# A nanobody interface with a CHY-type domain

The starting design is a 116-residue nanobody that sits with all three CDR loops against a CHY-type domain-containing protein. All structures and binding outcomes here come from computational prediction, and none has been measured experimentally.

Target sequence: MPTIQGFPIDDETRCIHYQQEIDVVAIQFACCGQFYPCYKCHAESVGHEIKTWPKSEFGANAIYCGKCRKTMAISDYLEKGECTHCGTRFNPGCARHYHIYFDV

Starting design: EVQLVESGGGLVQAGGSLGLSCSASGLTISDAWMGWYRQAPGKQREFVARINGLGFTYYADTVKGRFTISRDNAKNTVYLQMNSLKPEDTAVYYCSSYDEYGNDYWGQGTLVTVSS

Structure prediction before any mutation:
């Protein structure tokens, strides 16, 4: 199980920036390979330039579900919006920020 | 107040096509997962298709290749284009949304009847 960096406030990856019940995802960042609850946590923790995942790498298990603590593919996250293992639905508002993480 | 209003239902012959639309008010569809479900008489409501704010789509296996979900953000409207219709596609079709606050909303439904 990956270690969640940044500023999580609970065991389900809610963080100081995003605290709604459905804010239960963490993202592995292409630039460093570390998992953060959100891009703000990453930006406030590191000094390096952020990089997006290219479309050819959307098969990577870079999406962490805070409910069941398993990882899933980027492509499934973008297409389904829910955990492929436990079925919990992720916050749909995150779509506004997908371009920060992924080449979309 | 959130409202989802479906339209476009009707009677169509097997092999034919029909387009449904869902007009949303009280929410911005680009911030929500929008979708279609259907319910035949005496059956459980089943998933048909969904689309997110970036246009990523997902379909039930029973409709993949025949149905297309799309959206028009400027009109705040979601569409379901149904091709190669079969009698087993007969159902009441419901528009659905799952918003950024975790709320589910449903339309009143529109009846699609596919005759053999």
């Amino acid at each position: 199980m990956p270690t969640i960096q940044g500023f999580p406030i609970d065991d389900e990856t809610r963080c100081i920036h995003y605290q709604q019940e459905i804010d239960v995802v963490a993202i592995q960042f292409a630039c460093c390979g570390q998992f953060y609850p959100c891009y703000k946590c990453h930006a406030e923790s590191v000094g390096h330039e952020i990089k997006t995942w290219p479309k050819s790498e959307f098969g990577a298990n870079a999406i962490y579900c805070g409910k069941c603590r398993k990882t899933m593919a980027i492509s499934d996250y973008l297409e389904k919006g829910e955990c492929t293992h436990c079925g919990t639905r992720f916050n749909p508002g995150c779509a506004r920020h997908y371009h920060i993480y992924f080449d979309v | 107040e959130v409202q989802l209003v479906e339209s476009g239902g009707g009677l169509v012959q097997a092999g034919g096509s029909l387009g449904l639309s869902c007009s949303a008010s009280g929410l911005t569809i680009s911030d929500a997962w929008m979708g279609w479900y259907r319910q035949a008489p005496g059956k459980q409501r089943e998933f048909v298709a969904r689309i997110n704010g970036l246009g990523f789509t997902y379909y039930a296996d029973t409709v993949k290749g025949r149905f297309t979900i799309s959206r028009d953000n400027a009109k705040n409207t979601v569409y379901l284009q149904m091709n190669s219709l079969k009698p087993e596609d007969t159902a009441v079709y419901y528009c659905s949304s799952y918003d950024e606050y975790g709320n589910d909303y449903w339309g009143q439904g529109t009846l699609v009847t596919v005759s053999s």

Numbering runs sequentially along each chain and follows no antibody scheme. The binder's CDR2 lies along a target helix bearing Leu78, Glu79 and Lys80, while binder Trp33 and Tyr98 both rest on target Pro92. Salt bridges surround this patch: binder Asp31 and Glu100 pair with target Arg96, binder Arg50 with target Glu82, and binder Asp104 with target Arg89. Each variant is built on and compared with the working design, the best obtained up to that point.

## The surface around target Pro92

The first variant combines Trp33Ser, Tyr98Asp and Asp104Gln. Binder Trp33 covers target Lys80, Gly81 and Pro92, binder Tyr98 lies on target Arg89 and Pro92, and binder Asp104 pairs with that arginine. The result is a large predicted loss. No reliable binding arrangement emerges, plausibly because small polar groups cannot replace two rings on a nonpolar proline surface.

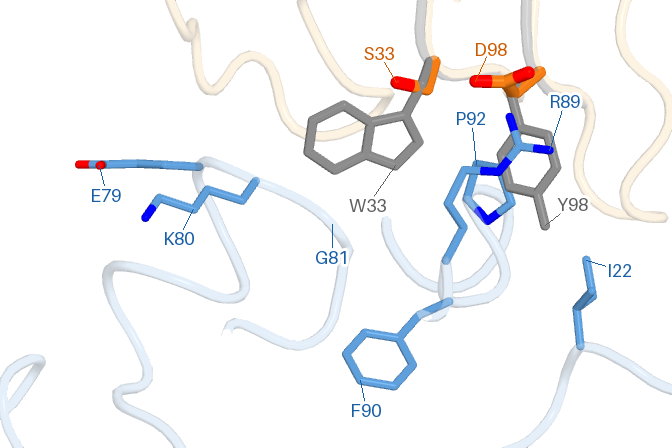
Trp33Ser and Tyr98Asp near target Lys80, Arg89 and Pro92, with old side chains gray, new ones orange and target residues blue. Each close-up shows one of several predicted models, with close polar atoms joined by dashes; the text counts only contacts that most of the models share.

Asn52Ile, Tyr98Glu and Asp99Tyr alter, respectively, a hydrogen bond to the backbone of target Leu78, the ring on target Arg89 and Pro92, and a glancing contact with target Ile22 and Pro92. They are predicted to be severely damaging, and the complex becomes uncertain. Burying a carboxylate against proline may be costly, although the three effects cannot be separated.

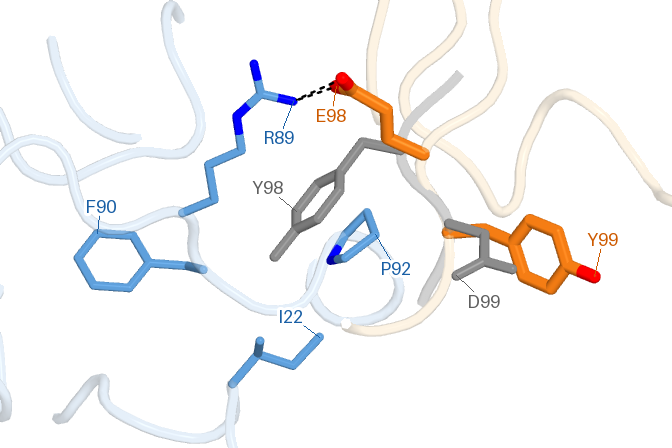
Tyr98Glu and Asp99Tyr beside target Ile22, Arg89 and Pro92.

## CDR2 and the helix at target Leu78

Arg50Ser, Phe56Met and Gly102Ser come next. Besides its salt bridge, binder Arg50 leans on target Lys80 and hydrogen bonds to its backbone; the phenylalanine covers target Leu78 and Glu79, and the glycine grazes target Ile22. A large predicted loss follows, with no dependable placement of the binder. Shortening the arginine and removing the ring together may leave the helix poorly held.

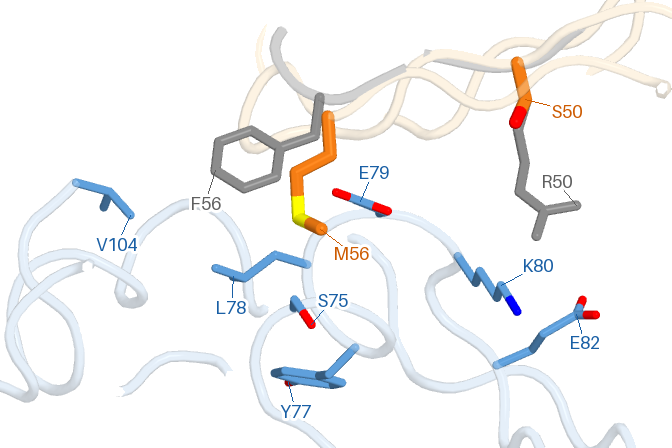
Arg50Ser and Phe56Met with target Leu78, Glu79, Lys80 and Glu82.

Phe56Leu shrinks the side chain on target Leu78 and Glu79, while Tyr98Trp enlarges the one on target Arg89 and Pro92. Predicted binding falls sharply. The new contacts are unresolved, but an indole may be too bulky for a space occupied by a single ring.

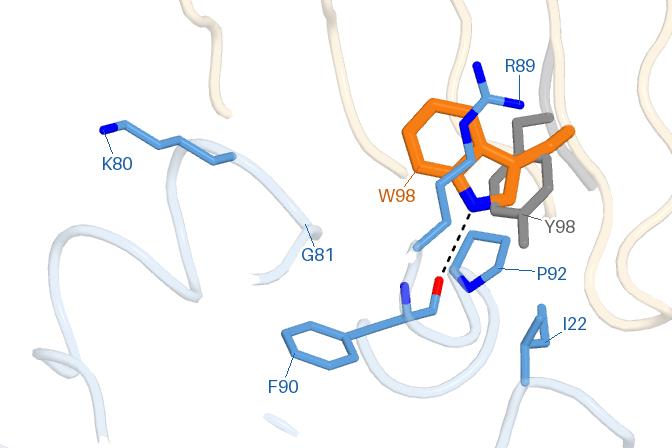
Tyr98Trp among target Ile22, Arg89 and Pro92.

Asp31Glu, Phe56Trp and Tyr101Phe change the binder's CDR1 partner for target Arg96, its ring on target Leu78 and Glu79, and its contact with target Gln20. This set is predicted to be highly damaging. Each mutation preserves chemical class, which suggests that exact size or a hydroxyl matters, but no trustworthy structure shows where.

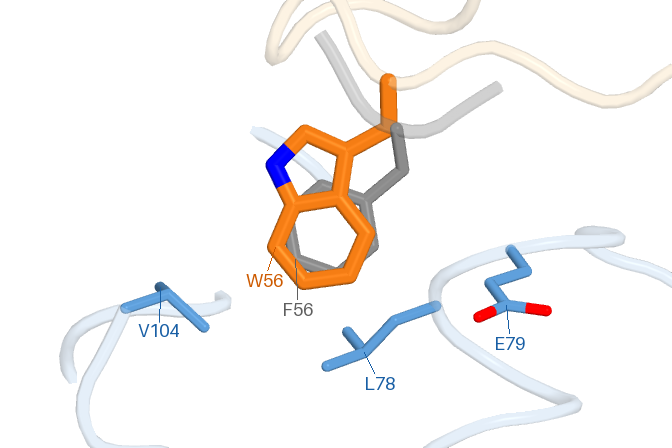
Phe56Trp next to target Leu78, Glu79 and Val104.

## CDR3 and the loop at target Arg89

Another variant carries Thr57Tyr, Tyr98Met and Glu100Leu. The threonine only brushes target Glu79, the tyrosine covers target Arg89 and Pro92, and the glutamate combines a salt bridge to target Arg96 with a backbone hydrogen bond to target Asn91. The predicted loss is large and the binding geometry undefined. Flexible methionine may replace a flat ring poorly, and leucine cannot complement arginine's charge.

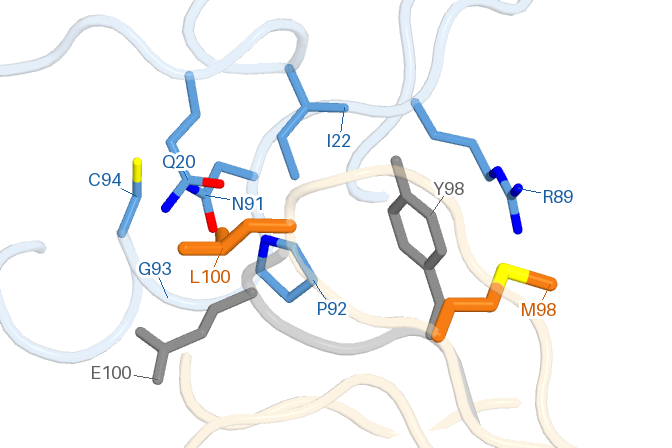
Glu100Leu and Tyr98Met near target Arg89, Asn91 and Pro92.

Tyr98Val and Glu100Phe replace the same ring on target Pro92 and the same partner of target Arg96. They bring a steep predicted loss, without a credible complex. Valine probably falls short of the surface the tyrosine covers, and a ring two positions along does not appear to compensate.

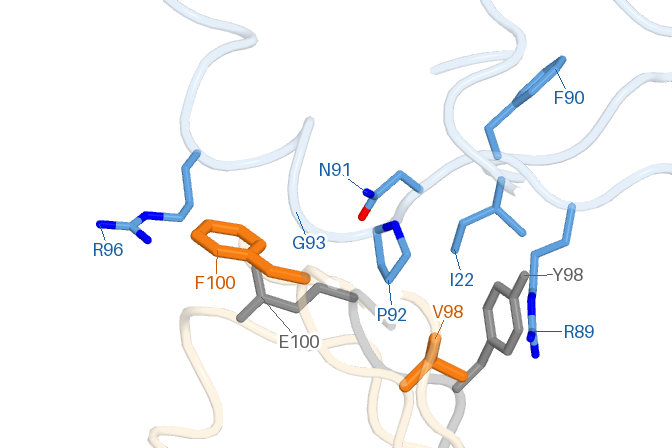
Glu100Phe and Tyr98Val with target Arg89, Pro92 and Arg96.

Phe56Leu and Tyr98Trp, at the contacts with target Leu78 and Pro92, are now joined by Asp104Glu, which lengthens the partner of target Arg89. The combination is predicted to be very damaging, so the starting sequence remains the working design. The binder has no settled position, and the longer acid evidently cannot rescue the other two mutations.

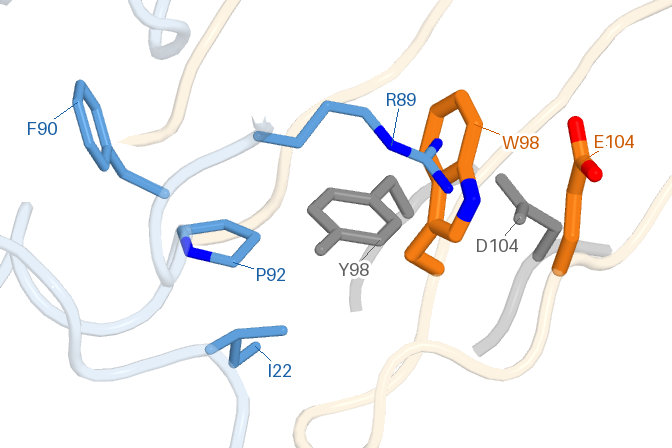
Tyr98Trp and Asp104Glu beside target Ile22, Arg89 and Pro92.

## The region around target Arg96 and Tyr98

Leu54Tyr, Phe56Tyr and Glu100Pro are introduced together. Binder Leu54 touches the target's own Tyr98, binder Phe56 covers target Leu78 and Glu79, and binder Glu100 engages target Asn91 and Arg96. The outcome is a predicted gain, and all three mutations enter the working design.

Binder Tyr54 now reaches target Val104 as well as target Tyr98, and binder Tyr56 lies against target Leu78 and Tyr98. The proline gives up the salt bridge but keeps the backbone hydrogen bond. Elsewhere, binder Tyr58 gains contact with target Glu79, and binder Tyr98 with target Ile22. Broader packing probably outweighs the missing charge pair.

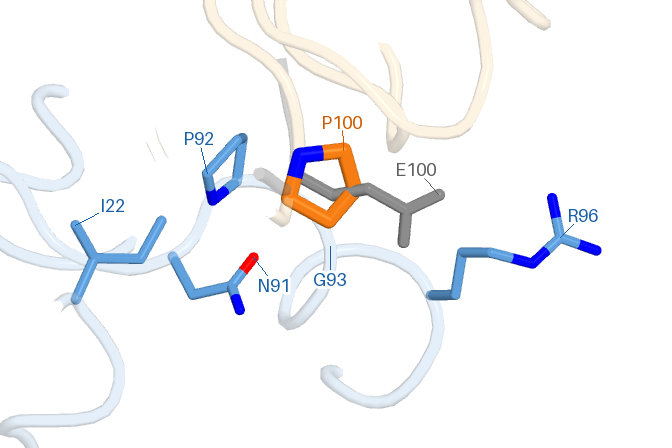
Glu100Pro beside target Asn91, Pro92 and Arg96.

On this background, Trp33Tyr, Tyr54Leu and Tyr98Trp change three rings. The first contacts target Gly81, Arg89 and Pro92, the second target Tyr98 and Val104, and the third target Ile22, Arg89 and Pro92. A large predicted loss results, leaving no interpretable contacts. The two rings around the target proline may not be interchangeable, and leucine presumably surrenders the added reach.

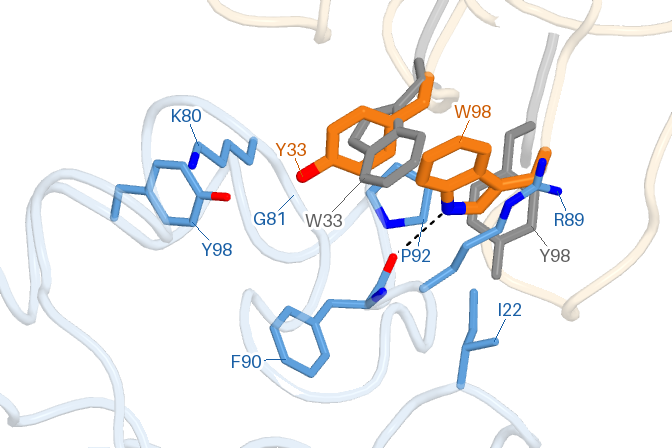
Trp33Tyr and Tyr98Trp around target Gly81, Arg89 and Pro92.

Asn52Asp, Gly53Phe and Asp104Gly affect the hydrogen bond to target Leu78, a faint contact with target Ala95 and the salt bridge to target Arg89. Modelled binding is far poorer, with the orientation in doubt. The loop may lack room for phenylalanine in place of glycine, and removing the acid likely leaves the arginine unpaired.

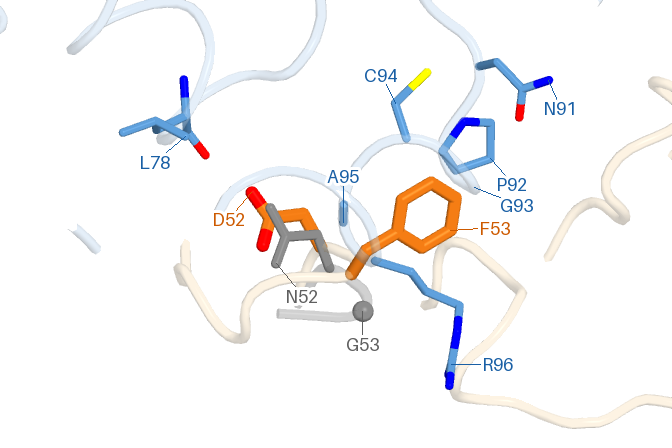
Asn52Asp and Gly53Phe near target Leu78, Pro92 and Ala95.

Tyr56Phe and Pro100Glu restore two original residues, replacing the tyrosine on target Leu78 and Tyr98 and the proline bonded to target Asn91. The pair is predicted to be advantageous and is carried forward. Binder Phe56 keeps both contacts and adds target Val104, while binder Glu100 recovers the salt bridge to target Arg96 and adds a backbone hydrogen bond to target Gln20. Either could explain the gain. The working design now differs from the start only by Leu54Tyr, which isolates that mutation as a predicted benefit.

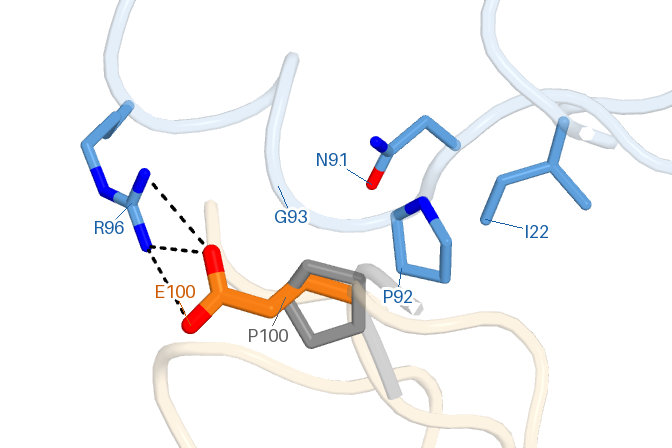
Pro100Glu with target Asn91, Pro92 and Arg96.

## Salt bridges and the neighboring rings

Arg50Lys, Tyr98Asp and Gly102Pro modify the partner of target Lys80 and Glu82, the ring on target Ile22, Arg89 and Pro92, and a glycine just touching target Ile22. The predicted loss is severe, and no convincing complex forms. Aspartate cannot reproduce the ring's packing, and proline may distort CDR3.

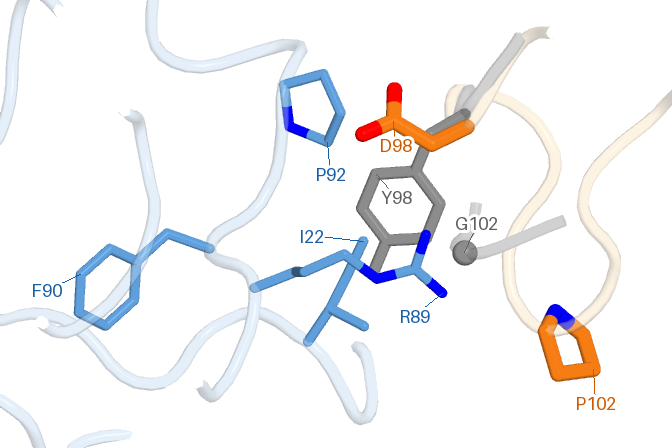
Tyr98Asp and Gly102Pro near target Ile22, Arg89 and Pro92.

Tyr54Phe, Tyr98Arg and Asp104Ser change the ring on target Tyr98 and Val104 and both CDR3 side chains that meet target Arg89. This variant is predicted to be strongly damaging. Its contacts cannot be assigned, but a positive charge beside the target arginine, with the neighboring acid gone, is likely to be repelled.

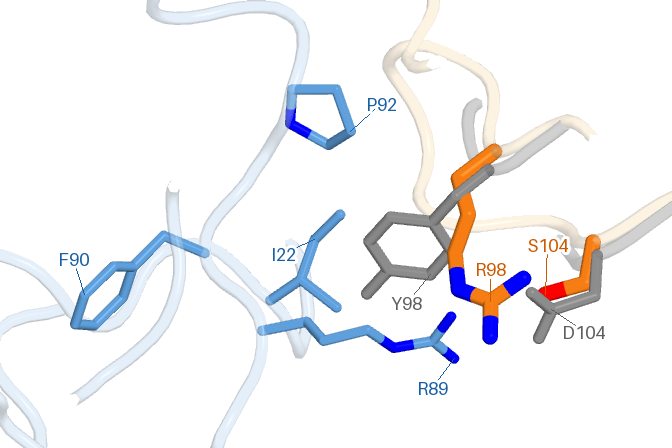
Tyr98Arg and Asp104Ser beside target Arg89 and Pro92.

Glu100Ser, Tyr101Phe and Asp104Asn neutralize the CDR3 partners of target Arg96 and Arg89 and remove a hydroxyl from the ring on target Gln20. Predicted binding drops a long way, and the interface is no longer well defined. Losing two salt bridges at once is the simplest interpretation.

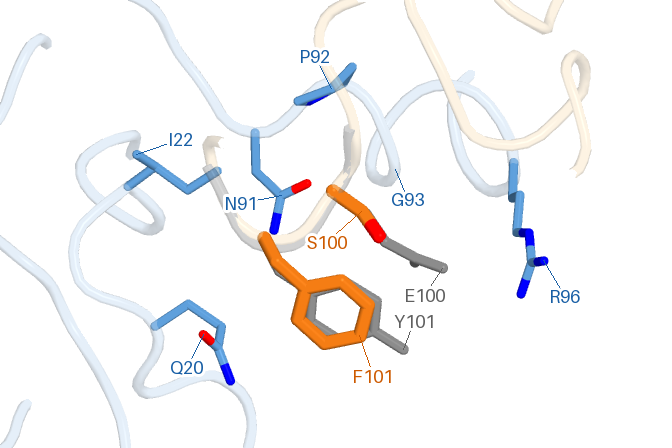
Glu100Ser and Tyr101Phe near target Gln20, Asn91 and Arg96.

Asn52Ile, Tyr58His and Tyr98Phe replace the hydrogen bond donor to target Leu78, the ring on target Glu79 and Lys80, and the ring on target Ile22, Arg89 and Pro92. Together they yield a predicted gain and join the working design.

Binder Ile52 and His58 both lie against target Lys80, and the histidine hydrogen bonds to the backbone of target Glu79. Binder Phe98 retains all three contacts, suggesting that the hydroxyl is dispensable. Binder Asp31, Trp33 and Phe56 gain packing with target Arg96, Glu82 and Glu79, respectively, although binder Phe56 leaves target Tyr98 and binder Arg50 loses its hydrogen bond and salt bridge. A closer fit along the helix may be responsible, but no single mutation can take the credit.

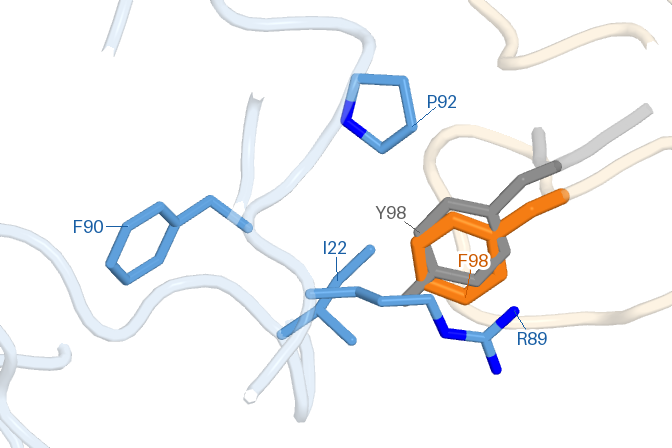
Tyr98Phe among target Ile22, Arg89 and Pro92.

## The interface as a whole

The best design carries Asn52Ile, Leu54Tyr, Tyr58His and Tyr98Phe. It shows a large predicted gain over the start, and its interface is modelled with confidence.

Final design: EVQLVESGGGLVQAGGSLGLSCSASGLTISDAWMGWYRQAPGKQREFVARIIGYGFTHYADTVKGRFTISRDNAKNTVYLQMNSLKPEDTAVYYCSSFDEYGNDYWGQGTLVTVSS

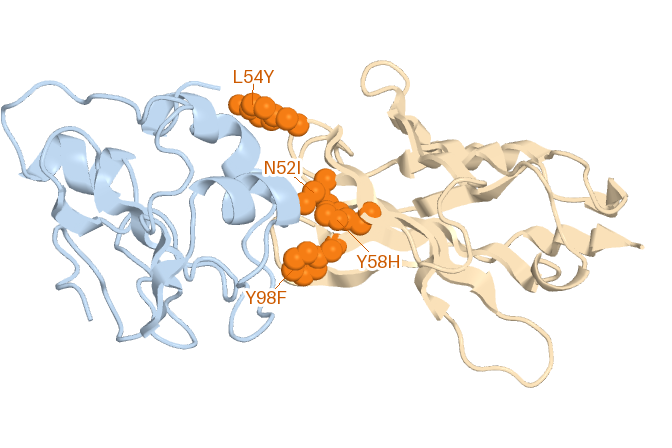
The final complex, with the target pale blue, the binder pale orange and side chains that differ from the start as orange spheres.

The predictions favor an aromatic center on target Arg89 and Pro92, made of binder Trp33 and a six-membered ring at binder position 98. In CDR2, they favor Tyr54 reaching target Ala95, Tyr98 and Val104, with binder Ile52, Phe56 and His58 lining the helix from target Leu78 to Lys80. Acids complete the site, binder Asp31 and Glu100 facing target Arg96 and binder Asp104 facing target Arg89.

The predictions argue against charged, aliphatic or larger side chains at binder position 98, and against replacing binder Trp33 or Asp104, although each of these changes is tested only alongside others. The salt bridges of binder Arg50 and Glu100 appear more negotiable, since each is absent from one variant with a predicted gain.